# Binder edits against an SH3 domain-containing protein

The target is an SH3 domain-containing protein from Pseudomonas aeruginosa.

Target sequence: MGGFFVSPASLRQAAFVTKDENRWSMLESKAGIRDPAGIACQESFPMMYLVIRAHRSEYPLPIAFDKGAPLSVGERYEGPEGWAGWYFCTTPGQQGGWVPEQLIERINADSGVARERYTARELEVEAGEEVEGLRRLNGWIWCRRKPEGDSGWVPEDHLAPR

Starting binder sequence: SREELMERASRIGEDALDQARRELEEEGIPLSRENMRERTRELLAEADVPEELARRPFPPYAPSREPYLRRKAEERQQ

Folding the sequences together gives this model.
């Protein structure tokens, strides 16, 4: 509830009428492109990006789960950045991590089910690299390194579209 | 806004690519993909922003949430 206006009843249409998400499900089925981590390609993707600022990950134990996984849903992130849409979640066998709210089908205040396969794994990149982006979520781009590729999330403001 | 951030990032990238091309041409170095990438990397490293601006805000990813929880506790005490 942390000050965001998000309507679950509009997820298929109104919630995804935003500029970058109104076509994501159609692209997933139409393109069929998937990264080995199971992240589906979004409609305006793939795109090539130039890395304009390096990215490093200090804690490489990202939460990961399959579609349908049970989630214990904790506090909403309310940092000074002003971006809503992250909840701290745990799943069996893992210490937890922040999960975009779009991926959580709430059952009640404390629990939910994963709407899709997800991992919070980040990709460490250097300025000047080129990477292929497949999806945007909450200010992050799921990127795949070329020509051979590990993949992971990179902050969108570290990337310039080519 | 997101659009402003994307426009700034795009301009940074375009400026670096344009400058790399000009420098290679003035030096007589072929505009191969590898030469462009190396020069562009050097230019982007030189234009680096302050470290504080290069950090992303919490939470990027965390098995630990202590900094976030400490901040929330401080906010409750006000």
């Amino acid at each position: 509830m942390g000050g965001f206006f998000v309507s679950p009843a509009s997820l298929r249409q109104a919630a995804f009428v935003t500029k970058d998400e109104n076509r994501w499900s159609m692209l997933e089925s139409k393109a069929g492109i998937r990264d080995p981590a199971g992240i589906a390609c979004q409609e305006s993707f793939p795109m090539m990006y130039l890395v304009i600022r390096a990215h490093r990950s200090e804690y490489p134990l990202p939460i990961a789960f399959d579609k349908g996984a049970p989630l214990s849903v904790g506090e909403r992130y309310e940092g000074p950045e002003g971006w809503a849409g992250w909840y701290f979640c745990t799943t069996p066998g893992q210490q937890g991590g922040w999960v975009p709210e779009q991926l959580i089908e709430r059952i009640n205040a404390d629990s939910g089910v994963a709407r899709e396969r997800y991992t919070a794994r980040e990709l460490e990149v250097e300025a000047g690299e080129e990477v292929e982006g497949l999806r945007r979520l909450n200010g992050w781009i799921w990127c795949r390194r070329k020509p051979e590729g590990d993949s992971g999330w990179v902050p969108e403001d570290h990337l310039a579209p080519r | 806004s997101r659009e402003e951030l994307m426009e700034r990032a795009s301009r940074i990238g375009e400026d670096a690519l344009d400058q790399a091309r000009r420098e290679l041409e003035e030096e007589g170095i072929p505009l191969s993909r590898e030469n462009m990438r190396e020069r562009t990397r050097e230019l982007l490293a030189e234009a680096d922003v302050p470290e504080e601006l290069a950090r992303r805000p919490f939470p990027p990813y965390a098995p630990s949430r202590e900094p976030y929880l400490r901040r929330k506790a401080e906010e409750r005490q006000q």

All structures here are computed, and the effect of each edit is inferred from those predictions rather than measured.

1. The binder's P59 sits in a loop and rests against the target's Y77 and W98. Is P59W worth making? Probably not; binding is predicted to fall sharply. The variant cannot be placed reliably on the target, so its contacts are unknown. Proline's compact ring often sits well against aromatic side chains, and tryptophan may be too large for that space. The starting sequence remains the working design.

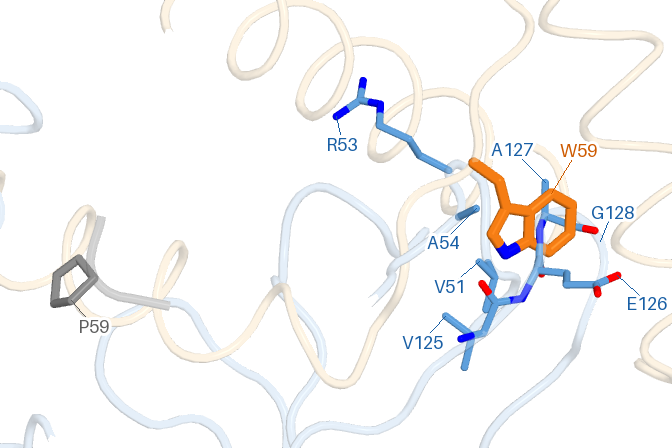
P59W laid onto the earlier pose, with the old side chain in gray, the new one in orange and target residues, including V51, R53 and A127, in blue. These views use one predicted model apiece and draw its polar contacts as dashes; some don't hold up in repeat predictions, and the text doesn't count them.

2. Y68, in the binder's third helix, touches target Y77 and hydrogen-bonds to the backbone of target E78. Is Y68W an improvement or a regression over the working design? Neither; its predicted binding is on par. The tryptophan makes no lasting contact and binder P59 leaves target W98, while binder R56 gains a salt bridge to target E58. Either the tyrosine contributes little or the new bridge compensates. The edit is not kept.

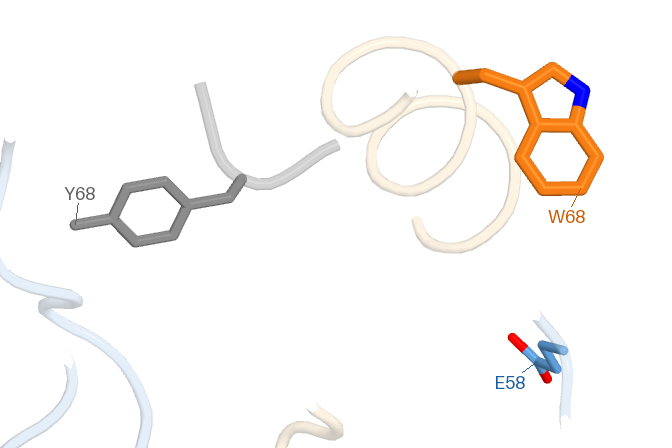
Y68W near target E58, with the old binder laid onto the new pose.

3. In the binder's loop, P60 lies against target W140. Assume P60M is introduced: is binding predicted to drop? No, it is predicted to stay level. The binder shifts, the methionine meets target W86, and binder Y61 takes up the contact with W140. A flexible nonpolar side chain seems to be accommodated among these rings without adding anything. The working design keeps P60.

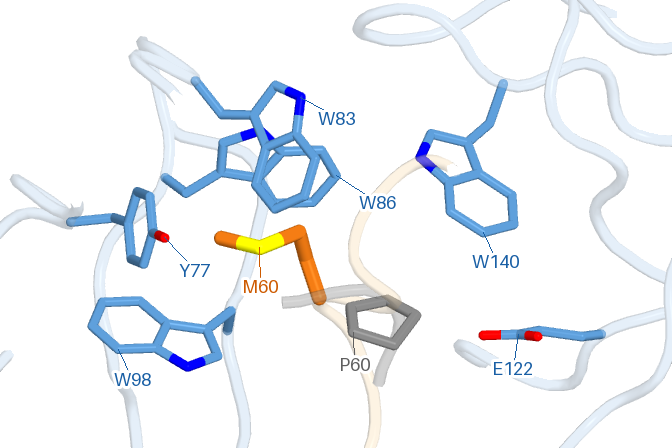
P60M among target Y77, W83, W86, W98, E122 and W140.

4. P57, in the same binder loop, has no stable contact with the target. Tighter or looser binding after P57A? Much looser, by prediction. No dependable bound arrangement emerges, and the contacts do not explain the loss. Because proline restricts the backbone, P57 may hold the loop in a shape that presents its neighbours to the target. The edit is dropped.

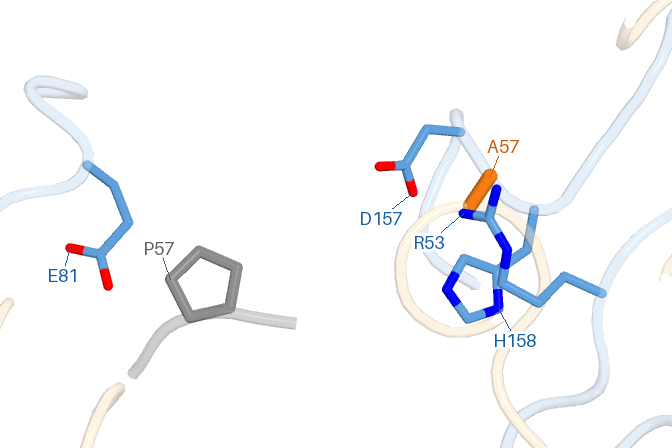
P57A laid onto the earlier pose, with target R53, E81, D157 and H158.

5. L44, in the binder's second helix, touches target I52 and A127, while R56 in its loop forms a salt bridge with target E122 and leans on W140. Would ordering L44V/R56T give a better binder? No, a far worse one is predicted. The variant's position on the target is uncertain. Both edits shorten a side chain and R56T also removes a charge, so lost packing and lost pairing are both plausible, but this trial cannot separate the two edits. Neither is kept.

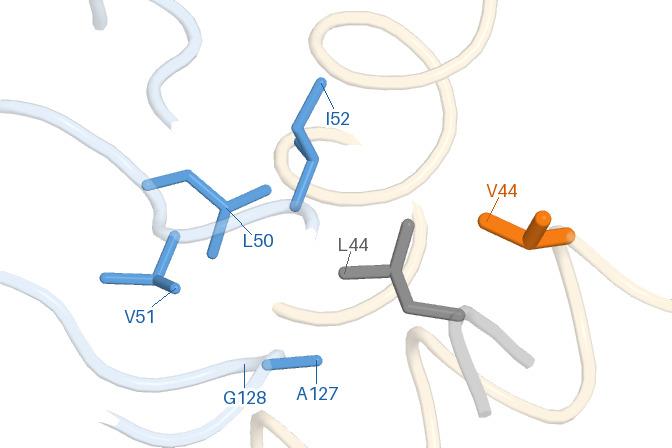
L44V laid onto the earlier pose, with target L50, I52 and A127.

6. The binder's R37, in the second helix, lies against target E129, and its loop residue A54 touches target R53. Is R37N/A54W worth a try? Probably not; a large loss of binding is predicted. There is no trustworthy placement from which to read new contacts. Removing a positive charge beside a glutamate could hurt, as could crowding a tryptophan into an alanine's space, and neither edit can be blamed alone. The working design is unchanged.

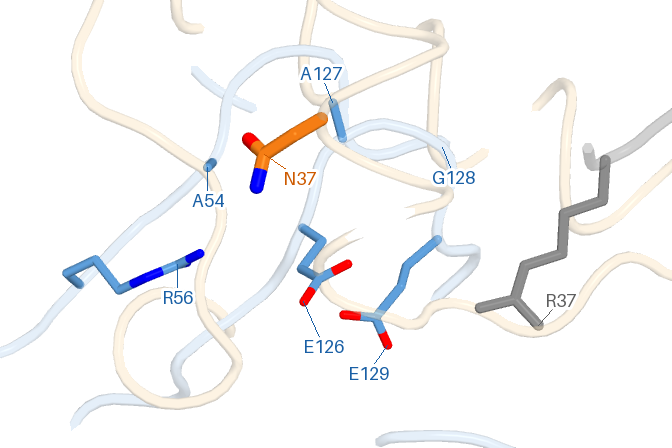
R37N laid onto the earlier pose, with target A127, G128 and E129.

7. The binder's loop residue Y61 touches target Y59, L61 and P62 and hydrogen-bonds to the backbone of that leucine. For binding, is Y61G a step forward or back? A step forward, in the prediction. The glycine's backbone hydrogen-bonds to target E122, and binder P60 gains contacts with target W86 and W153. Glycine allows backbone angles that other residues resist, which may let the proline settle among the tryptophans. Y61G enters the working design.

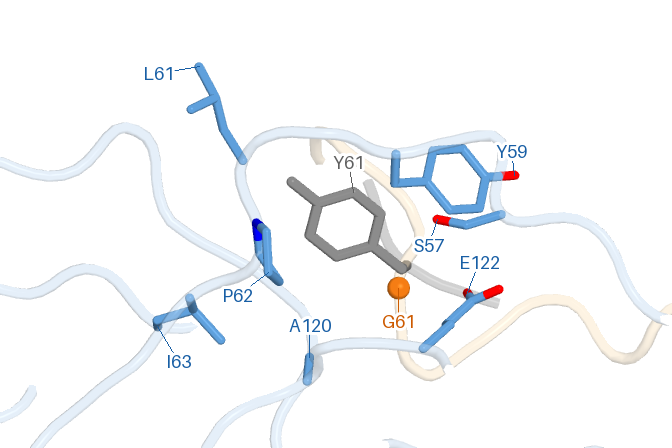
Y61G with target Y59, L61, P62 and E122.

8. L17, in the binder's first helix, sits against target L50 and R162. If L17F is introduced, is binding predicted to drop? Yes, it is predicted to drop steeply. The variant finds no convincing position on the target. Phenylalanine is hydrophobic too, so the likely trouble is shape: a broad, rigid ring may not fit where a branched leucine does. L17 stays.

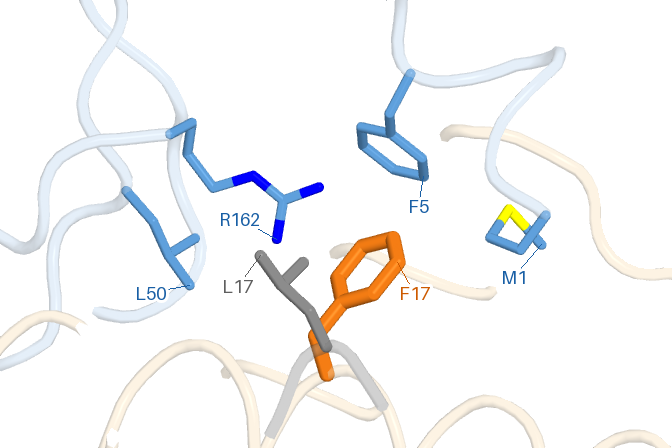
L17F with target M1, F5, L50 and R162.

9. The binder's loop residue E52 only grazes target D157. Does E52D make binding tighter or looser? Neither, really, as predicted. The aspartate brushes D157 just as lightly. The charge is the same and the contact marginal, which probably explains why one carbon less makes so little difference. The edit is not carried forward.

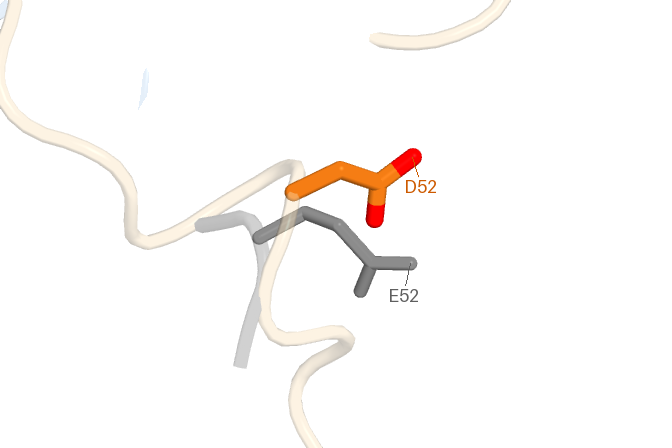
E52D, with no target residue close enough to be drawn.

10. Binder P60 now nestles among target W86, A120, W140 and W153. Would ordering P60W give a better binder than the working design? No, the prediction is a worse one. The tryptophan keeps only the W86 contact, and binder G61 loses its hydrogen bond to target E122, although binder M6 picks up target P161. Methionine is tolerated here in the earlier Y61 background, so a bulky, rigid ring may be the problem more than the loss of proline itself. P60 is retained.

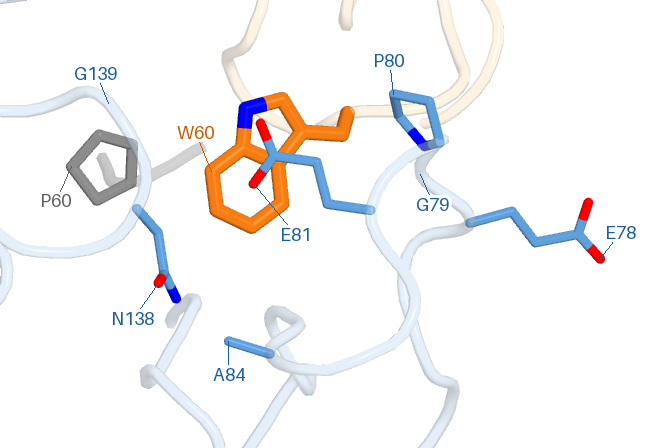
P60W with target E78, G79, P80 and N138, the old binder laid onto the new pose.

11. V49, in the binder's loop, rests on target R53. Is V49L worth it? Probably, yes; a gain in binding is predicted. Leucine touches the same arginine and no new partner appears, so the contacts alone do not explain the gain. Its longer reach may give a closer fit against the nonpolar stretch of the arginine side chain. V49L joins Y61G in the working design.

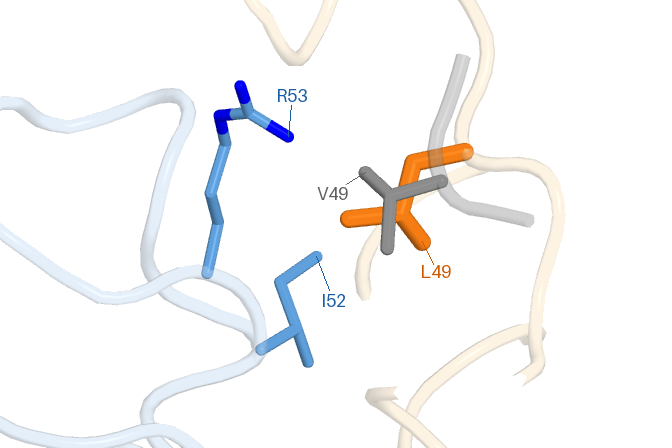
V49L beside target I52 and R53.

12. E14, in the binder's first helix, makes no consistent contact with the target. Is the E14N variant an improvement or a regression? A predicted improvement. Asparagine hydrogen-bonds to the backbone of target P161. Binder R2 moves away from the like-charged target R136 and trades its salt bridge with target E156 for one with D157, while binder L49 gains target I52 and binder Y68 gains target E75. An amide can donate a hydrogen bond where a charged glutamate cannot, which may help seat this helix. E14N is carried forward.

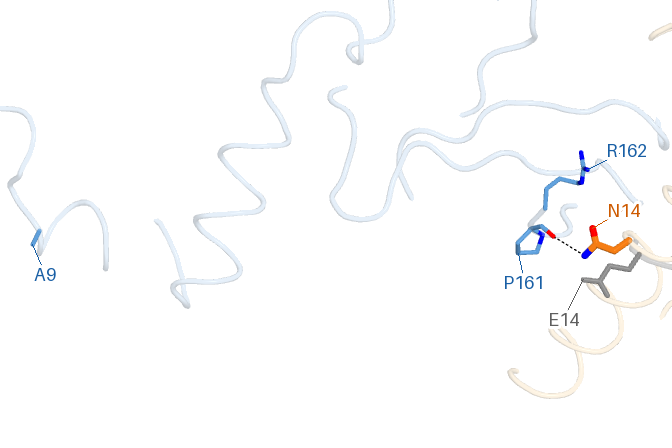
E14N with target A9, P161 and R162.

13. The binder's loop residue E51 forms a salt bridge with target R53. Suppose E51I is introduced: is binding expected to drop? Yes, a drop is predicted. Isoleucine finds no lasting partner, and binder A54 also loses touch with R53. Binder R2 swings from target D157 back to E156, close to the positive R136. The lost charge pair is the simplest explanation, though these other shifts may contribute. The working design keeps E51.

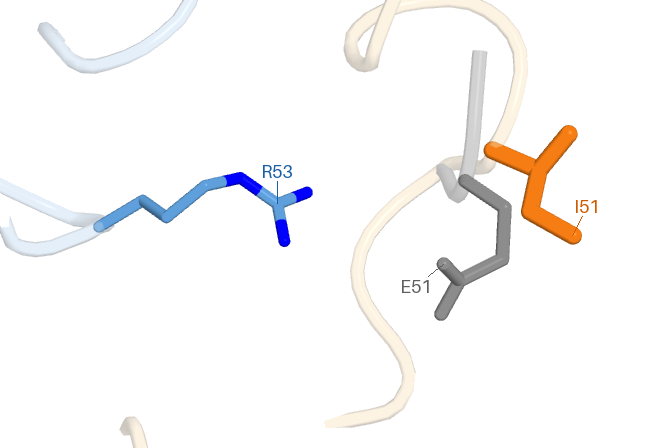
E51I beside target R53.

14. L49 in the binder's loop now lies against both I52 and R53 of the target. Tighter or looser after L49D? Far looser, according to the prediction. The aspartate holds no contact, even with an arginine on offer. Binder R37 and T40 lose target G128, and binder R2 leaves target D157 for a salt bridge with E43, coming up against R136. Taken with valine and leucine, this suggests that the position needs nonpolar bulk, which a short, charged side chain cannot supply. L49 stays.

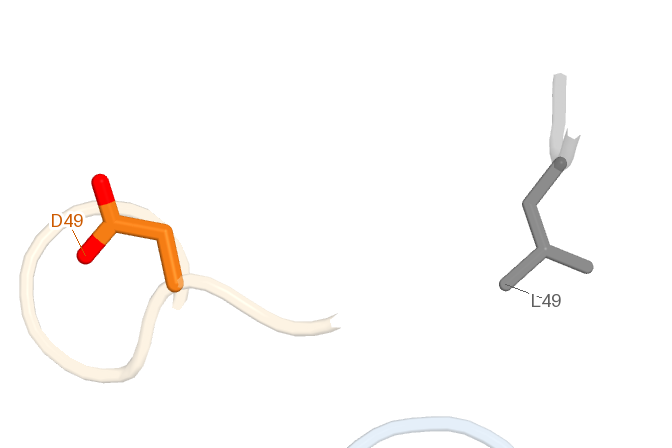
L49D with the old binder laid onto the new pose and no target residue near enough to be drawn.

15. R41, in the binder's second helix, leans on target A127. Would ordering R41S yield a better binder? No, an equivalent one is predicted. Serine only skims target A127 and G128, and binder Y68 exchanges its contact with target E75 for a hydrogen bond to the backbone of E78. The arginine's length and charge appear to matter little here. The edit is left out.

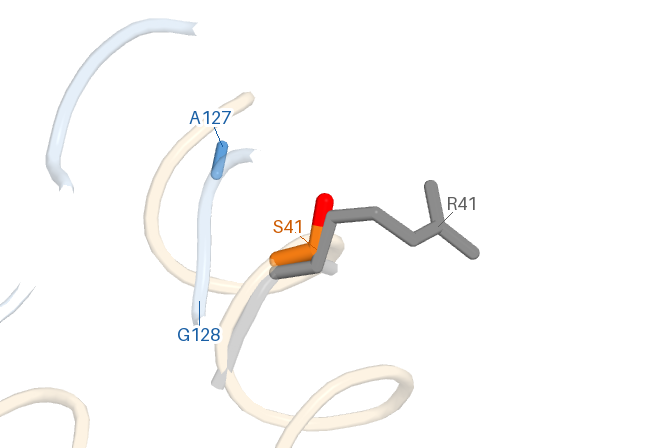
R41S beside target A127 and G128.

16. The binder's loop residue S64 hydrogen-bonds through its backbone to target W98, while K72 in its third helix has no regular partner on the target. Is S64F/K72R worth making? Probably, yes; binding is predicted to strengthen. F64 keeps the backbone bond and adds contact with target Y59, while R72 remains without a partner. Elsewhere, binder R2 adds a salt bridge to target E156, and binder M6 and P59 meet target D157 and Y77 respectively. Binder R56 loses a salt bridge to target E58, and binder Y68 leaves target E75. The new aromatic contact is a plausible cause, but neither edit is tried alone, so the credit belongs to the pair. Both are kept.

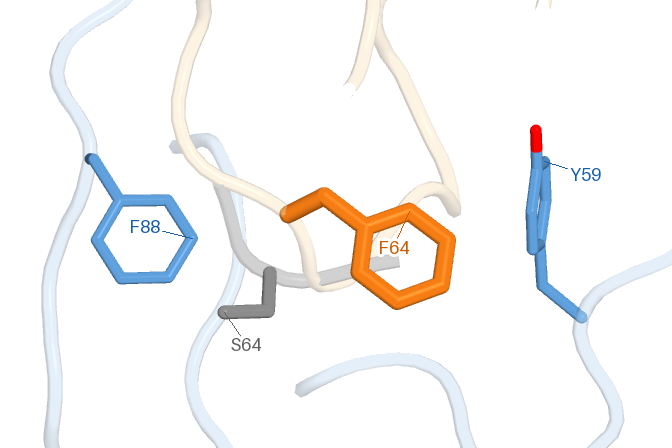
S64F with target Y59 and F88.

The best design overall carries E14N/V49L/Y61G/S64F/K72R. It is predicted to bind far better than the start, and its interface is modelled with confidence.

Final binder sequence: SREELMERASRIGNDALDQARRELEEEGIPLSRENMRERTRELLAEADLPEELARRPFPPGAPFREPYLRRRAEERQQ

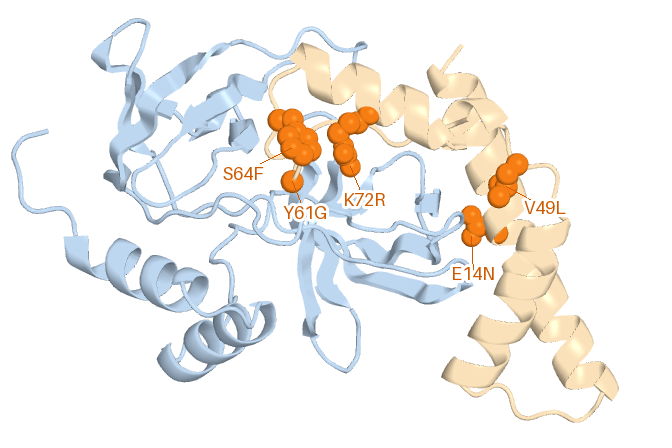
The whole final complex, with the target in pale blue, the binder in pale orange and the side chains that differ from the start as orange spheres.

Against this target, the predictions favor a proline-rich loop laid across an aromatic surface. Binder P57 ends up on target W83, P59 on target Y77, W86 and W98, and P60 among target W86, A120, W140 and W153. Glycine is preferred to tyrosine at binder position 61, where its backbone reaches target E122. Phenylalanine at position 64 lies against target Y59 and is favored together with R72.

Away from the prolines, the predictions favor leucine at binder position 49, against target I52 and R53, and leucine at 17, against target L50 and R162. Asparagine at 14 supplies a hydrogen bond to the backbone of target P161. Glutamate is preferred to isoleucine at 51, although its salt bridge is not among the final design's contacts. Binder positions 41, 52 and 68 tolerate the one replacement tried at each.

The predictions argue against large rings at binder positions 17, 59 and 60, alanine in place of P57, and aspartate at 49. They also disfavor L44V/R56T and R37N/A54W, without showing which edit in each pair is responsible.